Replacements in a nanobody against a Rhodococcus TetR family protein

The target is a TetR family transcriptional regulator C-terminal domain-containing protein from an unclassified Rhodococcus.

Target sequence: MAVFEARRYFEFAAGVFRALIEEGQRSGEIAPDRDPAAMGSLLLNTMMGMQLLARVEEGPDRLHRVIDAAIDSL

Starting nanobody, numbered sequentially along the chain: QVQLVESGGGLVQAGGSLRLACIASGRPVFLYNMAWFRQAPGKEREFVAAINVIDGSTYYGESVKGRFTISRDNAKNTVYLQMNRLKPEDTAVYFCAATPPLFFINTRANWYRFWGQGTQVTVSS

Every structure and outcome here comes from computed predictions, and none is measured.

Trial 1. Problem: Does Y32->M with I105->G improve predicted binding over the starting design? Solution: Yes, an improvement is predicted. Binder position 32 has no stable contact before or after, and G105 only grazes target Q51. Elsewhere, binder I54 gains target A13, while binder F103 meets target L44 and hydrogen-bonds through its backbone to Q51. Glycine may let CDR3 settle differently, though neither replacement is tested alone. The variant becomes the parent, the best design so far.

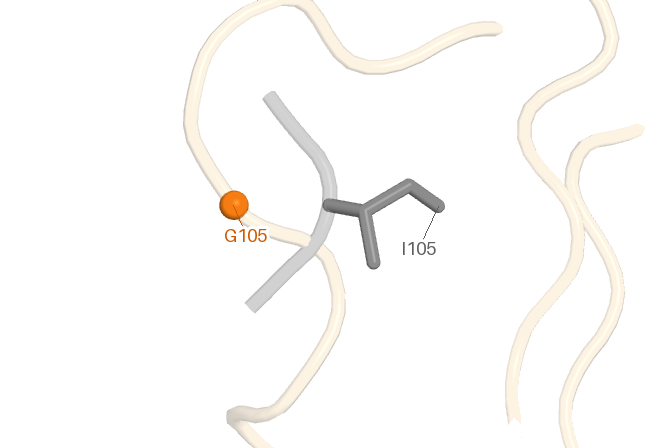
I105->G, with the old binder laid onto the new pose; old side chains are gray, new ones orange and target residues blue, though none is near enough to draw here. Here and below, any dashes link polar atoms that lie close in one sampled model; the text counts only contacts that most of the models share.

Trial 2. Problem: Is the D55->F variant expected to bind less well than the parent? Solution: Yes, far weaker binding is predicted. Binder D55 in CDR2 brushes target Y9 and F12. Those aromatic neighbours might seem to suit phenylalanine, but the variant cannot be placed reliably, so no contacts explain the loss.

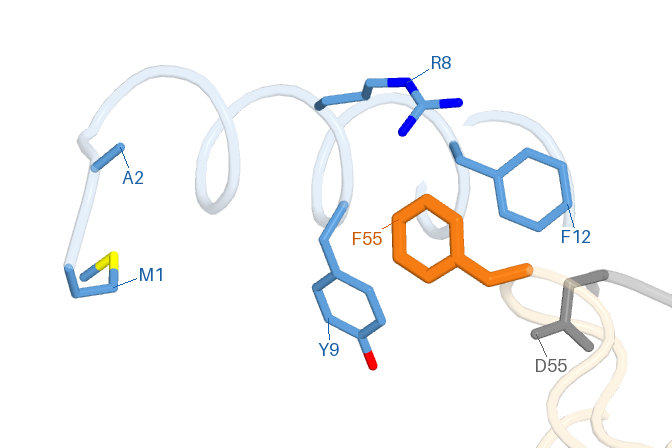
D55->F, with target R8, Y9 and F12.

Trial 3. Problem: How do P28->L and F30->Y alter recognition of the target? Solution: Predicted recognition worsens. In CDR1, position 28 trades target I71 for F17, L20, I21 and L74, while position 30 leaves target L20 and only skims A69. The binder shifts, and its I54, P100 and F103 each lose packing, which may outweigh the leucine's new hydrophobic contacts.

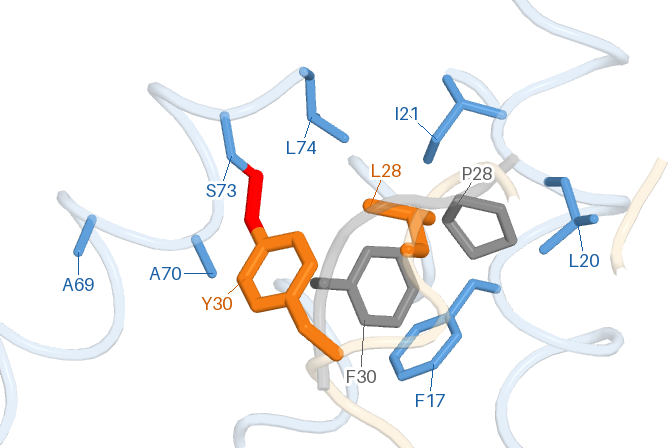
P28->L and F30->Y, with target F17, L20, I21, A69 and L74, the old binder laid onto the new pose.

Trial 4. Problem: Would I regret ordering V29->F? Solution: No, modelled binding improves. The ring itself only grazes target E29, against which the valine packs. However, the binder shifts: its F30 gains target I30, its P100 gains target I71, and its I54 trades target Y9, F12 and A13 for V16. The benefit therefore seems indirect. F29 is carried forward.

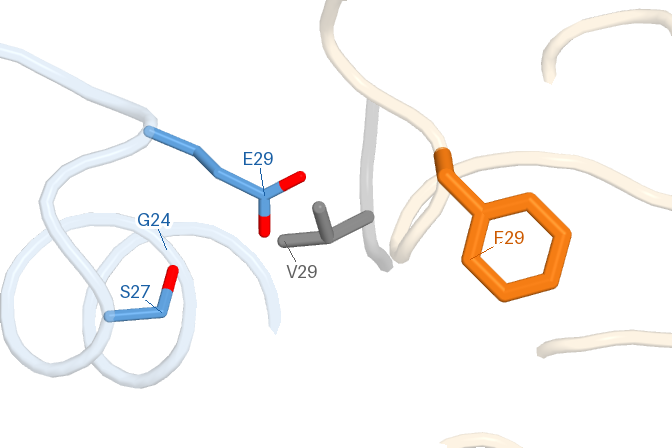
V29->F, with target G24, S27 and E29.

Trial 5. Problem: Could V53->L boost modelled affinity for the target? Solution: No, predicted binding falls sharply. Neither side chain at this CDR2 position holds a lasting target contact. Yet the binder moves, and despite some new CDR1 packing, its F30, P100 and L102 lose target I30, I71 and T46, respectively. The longer side chain may disturb how the loops sit.

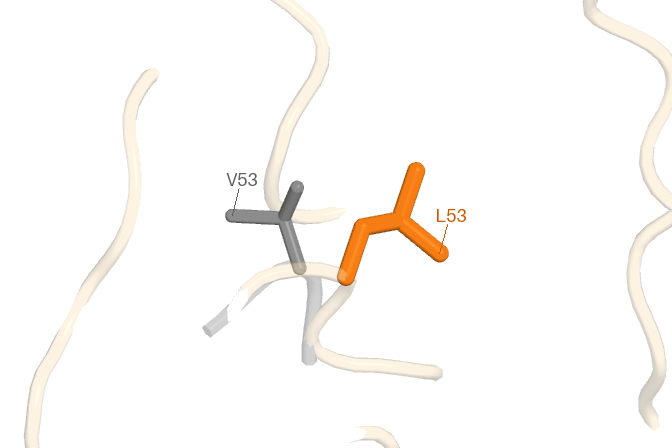
V53->L, the old binder laid onto the new pose, with no target residue close enough to draw.

Trial 6. Problem: Is P28->L with M32->Y a gain, a loss or a wash? Solution: A predicted gain. Where proline only brushes the target, binder L28 packs against target I30 and L74 and forms a backbone hydrogen bond to E29. The binder's restored Y32 rests on target I71, and its R27 bonds to the backbone of target L74. Leucine offers hydrophobic reach and a freer backbone, which may help here, although it also appears in the losing pair of trial 3. Both replacements are kept.

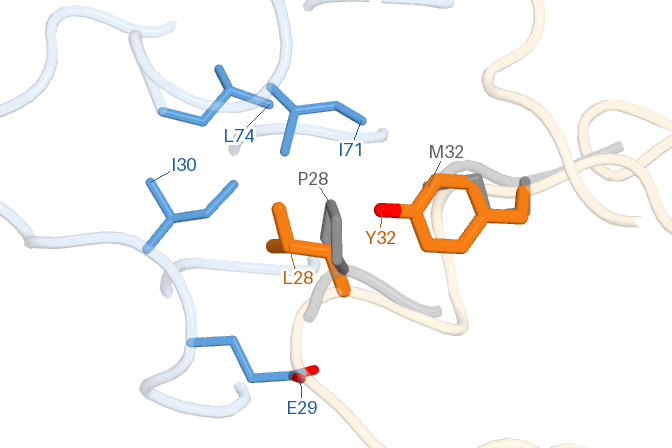
P28->L and M32->Y, with target E29, I30, I71 and L74.

Trial 7. Problem: Does F30->Y with I54->P represent an improvement? Solution: No, a large regression is predicted. Binder position 30 keeps target L20 and G24 but exchanges E29 for E23, and binder P54 still meets target V16. In CDR3, L102 loses target T46 and M47, and binder F103 loses target M50. Proline may constrain CDR2 awkwardly, but the two replacements cannot be separated.

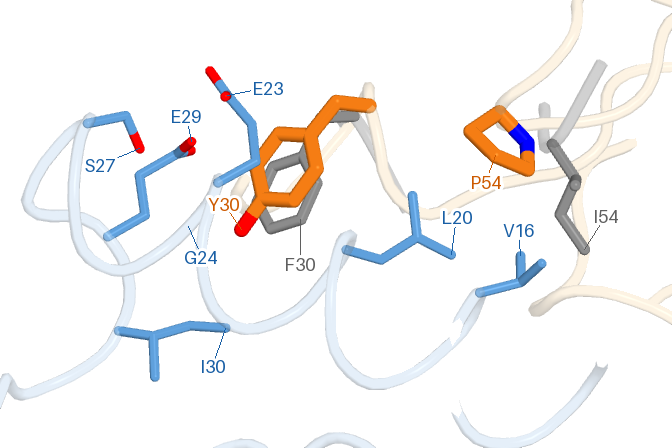
F30->Y and I54->P, with target V16, L20, E23, G24 and E29.

Trial 8. Problem: Is weaker binding expected from F30->Y with V53->N? Solution: Yes, much weaker binding is predicted. Binder Y30 again leaves target E29 for E23, and now hydrogen-bonds to the backbone of G24. Binder N53 brings a polar amide near hydrophobic target V16 and L20, plausibly a poor match. The CDR3 losses of trial 7 recur, and either replacement could be responsible.

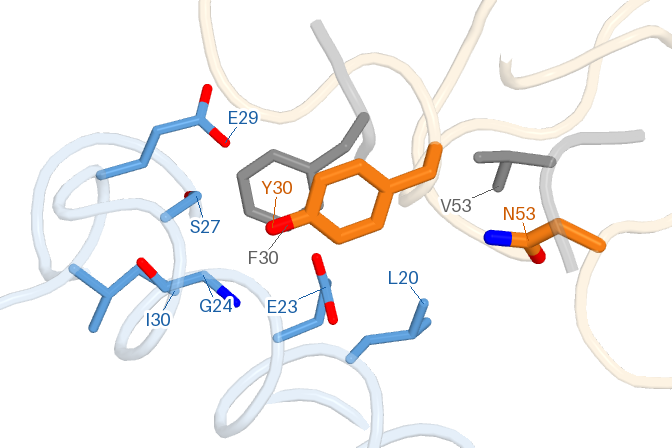
F30->Y and V53->N, with target L20, E23, G24 and E29.

Trial 9. Problem: How does M34->F alter the way the binder recognises the target? Solution: Computed recognition is about the same. Neither residue at this CDR1 position steadily touches the target. Binder I54 gains target F17, while binder L28 and F30 lose target L74 and E29, respectively, changes that may roughly cancel. The parent keeps M34.

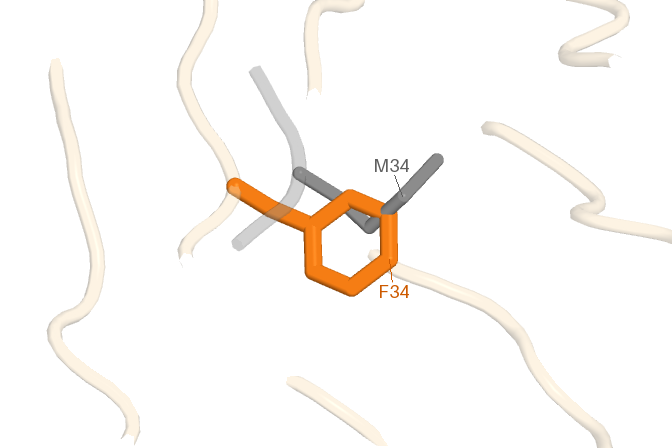
M34->F, with no target residue close enough to draw.

Trial 10. Problem: Is F103->L with R113->L something I would regret ordering? Solution: Probably, as predicted binding gets far worse. Binder R113 forms a salt bridge with target D68, which leucine cannot make, although it contacts target L63 and H64. Binder position 103 moves from target M50 and I67 to Y9, M48 and Q51. The pose shifts, and binder L28 loses its backbone bond to target E29. The missing charge pair is a plausible contributor.

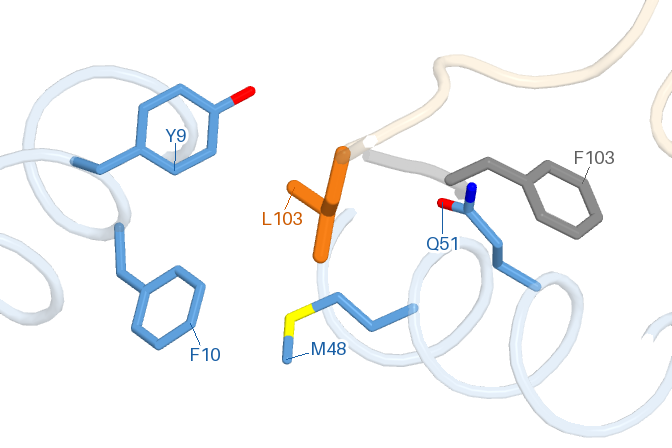
F103->L, with target Y9, F10, M48 and Q51, the old binder laid onto the new pose.

Trial 11. Problem: Could F30->Y with Y112->V strengthen modelled binding? Solution: Yes, stronger binding is predicted. Binder Y30 stays against target L20 and E29 and adds a hydrogen bond to E29, a natural partner for a hydroxyl. Binder V112 keeps the backbone bond to target H64, which needs no aromatic ring. As the pose shifts, binder R27 and L28 gain target I71, while CDR3 gives up some packing. Since Y30 also appears in losing pairs, the credit belongs to the combination, and both replacements enter the parent.

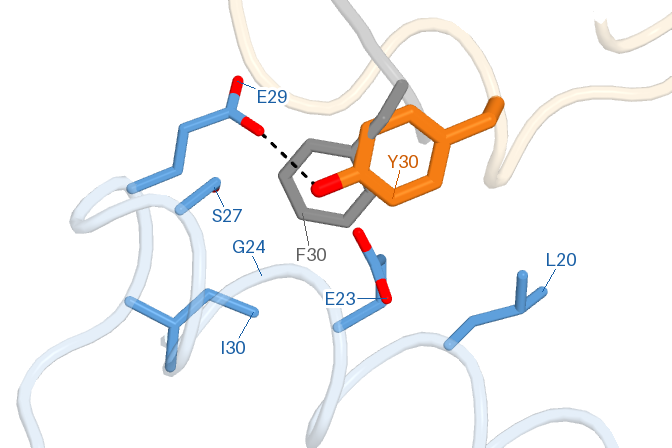
F30->Y, with target L20, E23, G24 and E29.

Trial 12. Problem: A quick check on V53->L with R113->Y: gain, loss or wash? Solution: A large predicted loss. Binder L53 packs against target L20. Binder Y113 lies on target H64 and I67, but offers D68 only a hydrogen bond in place of the salt bridge. Binder R27 also loses its bonds to the target backbone. Both replacements are suspect, given trials 5 and 10.

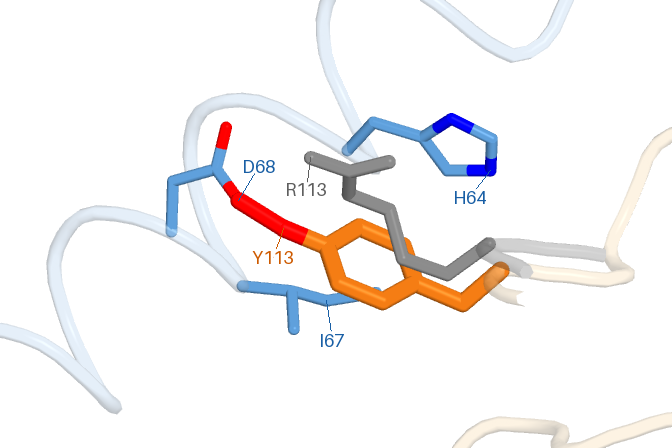
R113->Y, with target H64, I67 and D68.

Trial 13. Problem: Does Y32->M with L102->E improve on the parent? Solution: No, the prediction is a severe regression. In the parent, Y32 lightly touches target I67 and I71, and binder L102 skims target M47 and Q51. The variant has no trustworthy pose. A charge beside this largely hydrophobic surface may be costly, but no contacts confirm that.

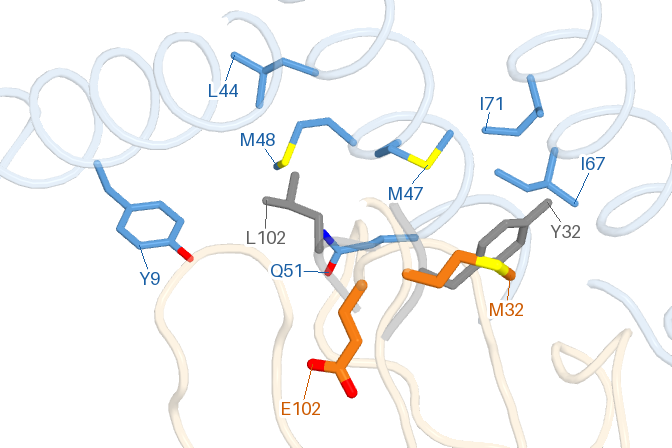
L102->E and Y32->M, with target M47, Q51, I67 and I71, the variant laid onto the parent's pose.

Trial 14. Problem: Is G26->A with Y32->M expected to bind less well? Solution: Yes, weaker binding is predicted. Both positions pack more closely, A26 against target E29 and M32 against target I67. However, binder R27 loses its hydrogen bonds to the backbone of target E29 and I71, and binder L28 loses its bond to target E29. The added contacts apparently do not repay that loss.

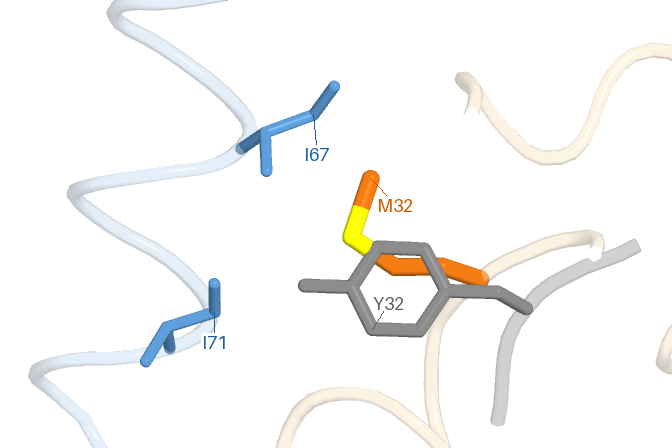
Y32->M, with target I67 and I71.

Trial 15. Problem: How do Y32->I and F103->M change recognition? Solution: Modelled recognition worsens greatly. The parent's Y32 grazes target I67 and I71, and its F103 rests on target Q51. Both replacements are hydrophobic but lack a flat ring, so shape may matter. The variant's placement is too uncertain for contacts to explain the result.

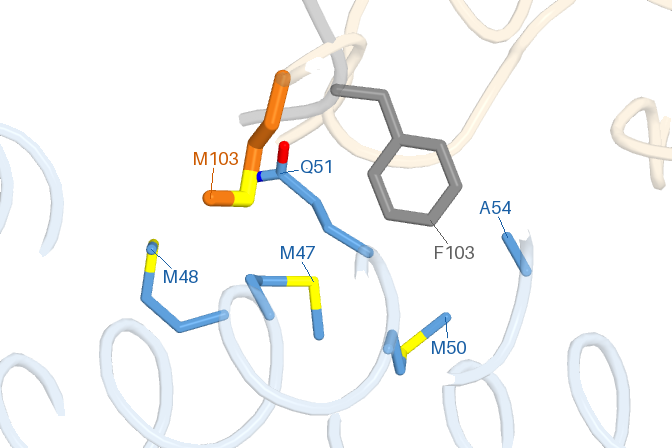
F103->M, with target M47, M50 and Q51, the variant laid onto the parent's pose.

Trial 16. Problem: Would I regret ordering F103->L with V112->H? Solution: Probably, since computed binding drops steeply. Binder L103 only brushes target Q51, where phenylalanine packs, and binder H112 lacks the backbone bond that valine makes to target H64. Binder L28 also loses target I71. CDR3 seems to loosen at both positions, though their shares of the loss are unknown.

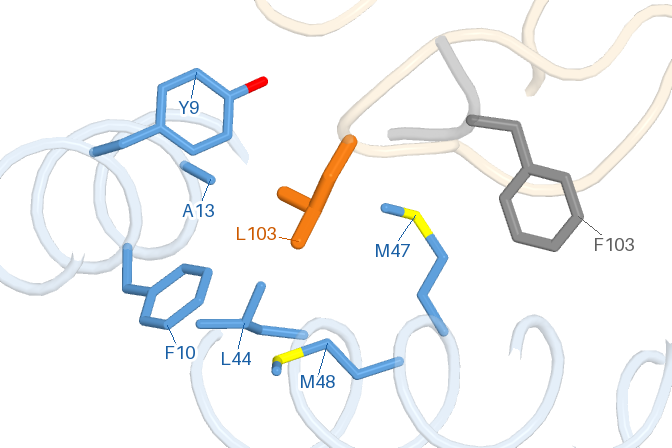
F103->L, with target Y9, L44, M47 and M48, the old binder laid onto the new pose.

Trial 17. Problem: Could Y30->R boost computed affinity? Solution: No, predicted binding stays about level. Binder position 30 gives up its packing on target L20 and E29 and its hydrogen bond to E29, forming a salt bridge with target E23 instead. This acidic patch seems to accept either arrangement. The parent keeps Y30.

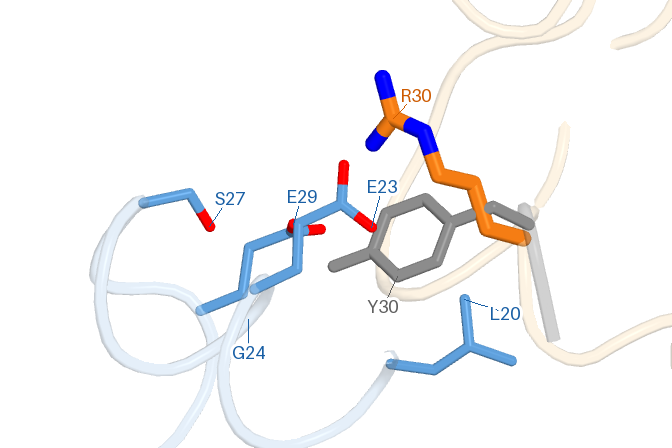
Y30->R, with target L20, E23 and E29.

Trial 18. Problem: Is L28->T with G105->I a gain, a loss or a wash? Solution: A predicted loss. Binder T28 keeps target I71 but loses E29, I30 and L74, along with the backbone hydrogen bond. Threonine may be too short and polar for this patch. Binder position 105 has no stable contact either way, though an indirect cost of losing glycine remains possible.

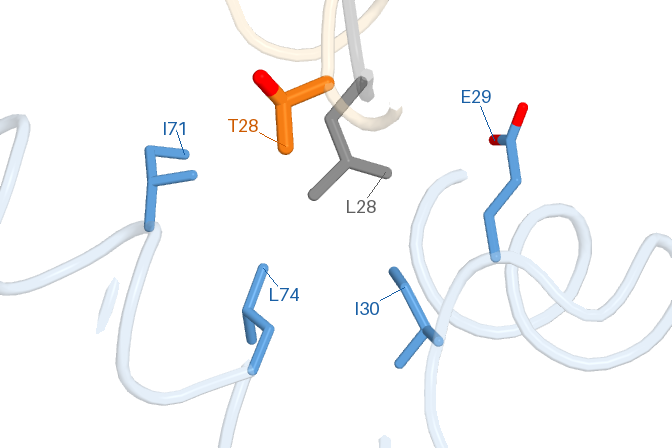
L28->T, with target E29, I30, I71 and L74.

The best design is that of trial 11, which carries P28->L, V29->F, F30->Y, I105->G and Y112->V. It is predicted to bind far better than the start, with a confidently modelled interface.

Final sequence: QVQLVESGGGLVQAGGSLRLACIASGRLFYLYNMAWFRQAPGKEREFVAAINVIDGSTYYGESVKGRFTISRDNAKNTVYLQMNRLKPEDTAVYFCAATPPLFFGNTRANWVRFWGQGTQVTVSS

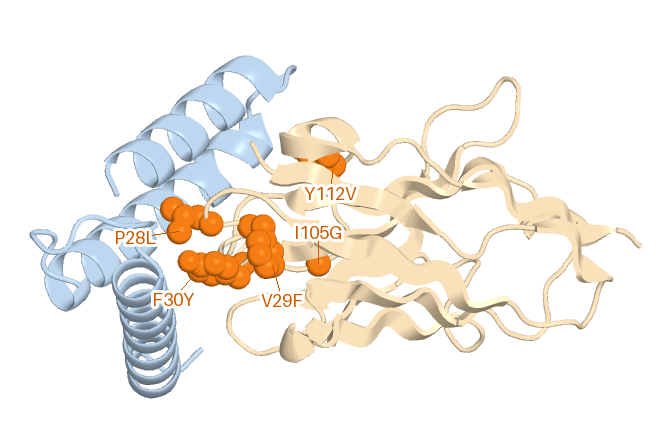
The final complex, with the target pale blue, the binder pale orange and the side chains that differ from the start as orange spheres.

What does this target want from a binder? The predictions favor hydrophobic packing held in place by polar contacts. In CDR1, they favor leucine at 28 against target I30, I71 and L74, with binder R27 and L28 hydrogen-bonded to target E29. Phenylalanine at 29 seems to help indirectly. Position 30 accepts tyrosine against target L20 and E29, or arginine paired with target E23. In CDR2, hydrophobic I54 covers target F12, A13, V16 and F17.

In CDR3, the favored design sets P100 and P101 against target I67 and nearby methionines, aromatic F103 and F104 against target Q51, and W111 against target A54 and L63. It has glycine at 105, a backbone bond from position 112 to target H64, and arginine at 113 for target D68.

The predictions argue against binder replacements V53->L and D55->F, each tested alone. With less certainty, because the evidence comes from pairs, they also disfavor asparagine at 53, proline at 54, glutamate at 102, losing the ring at 103 and losing the charge at 113.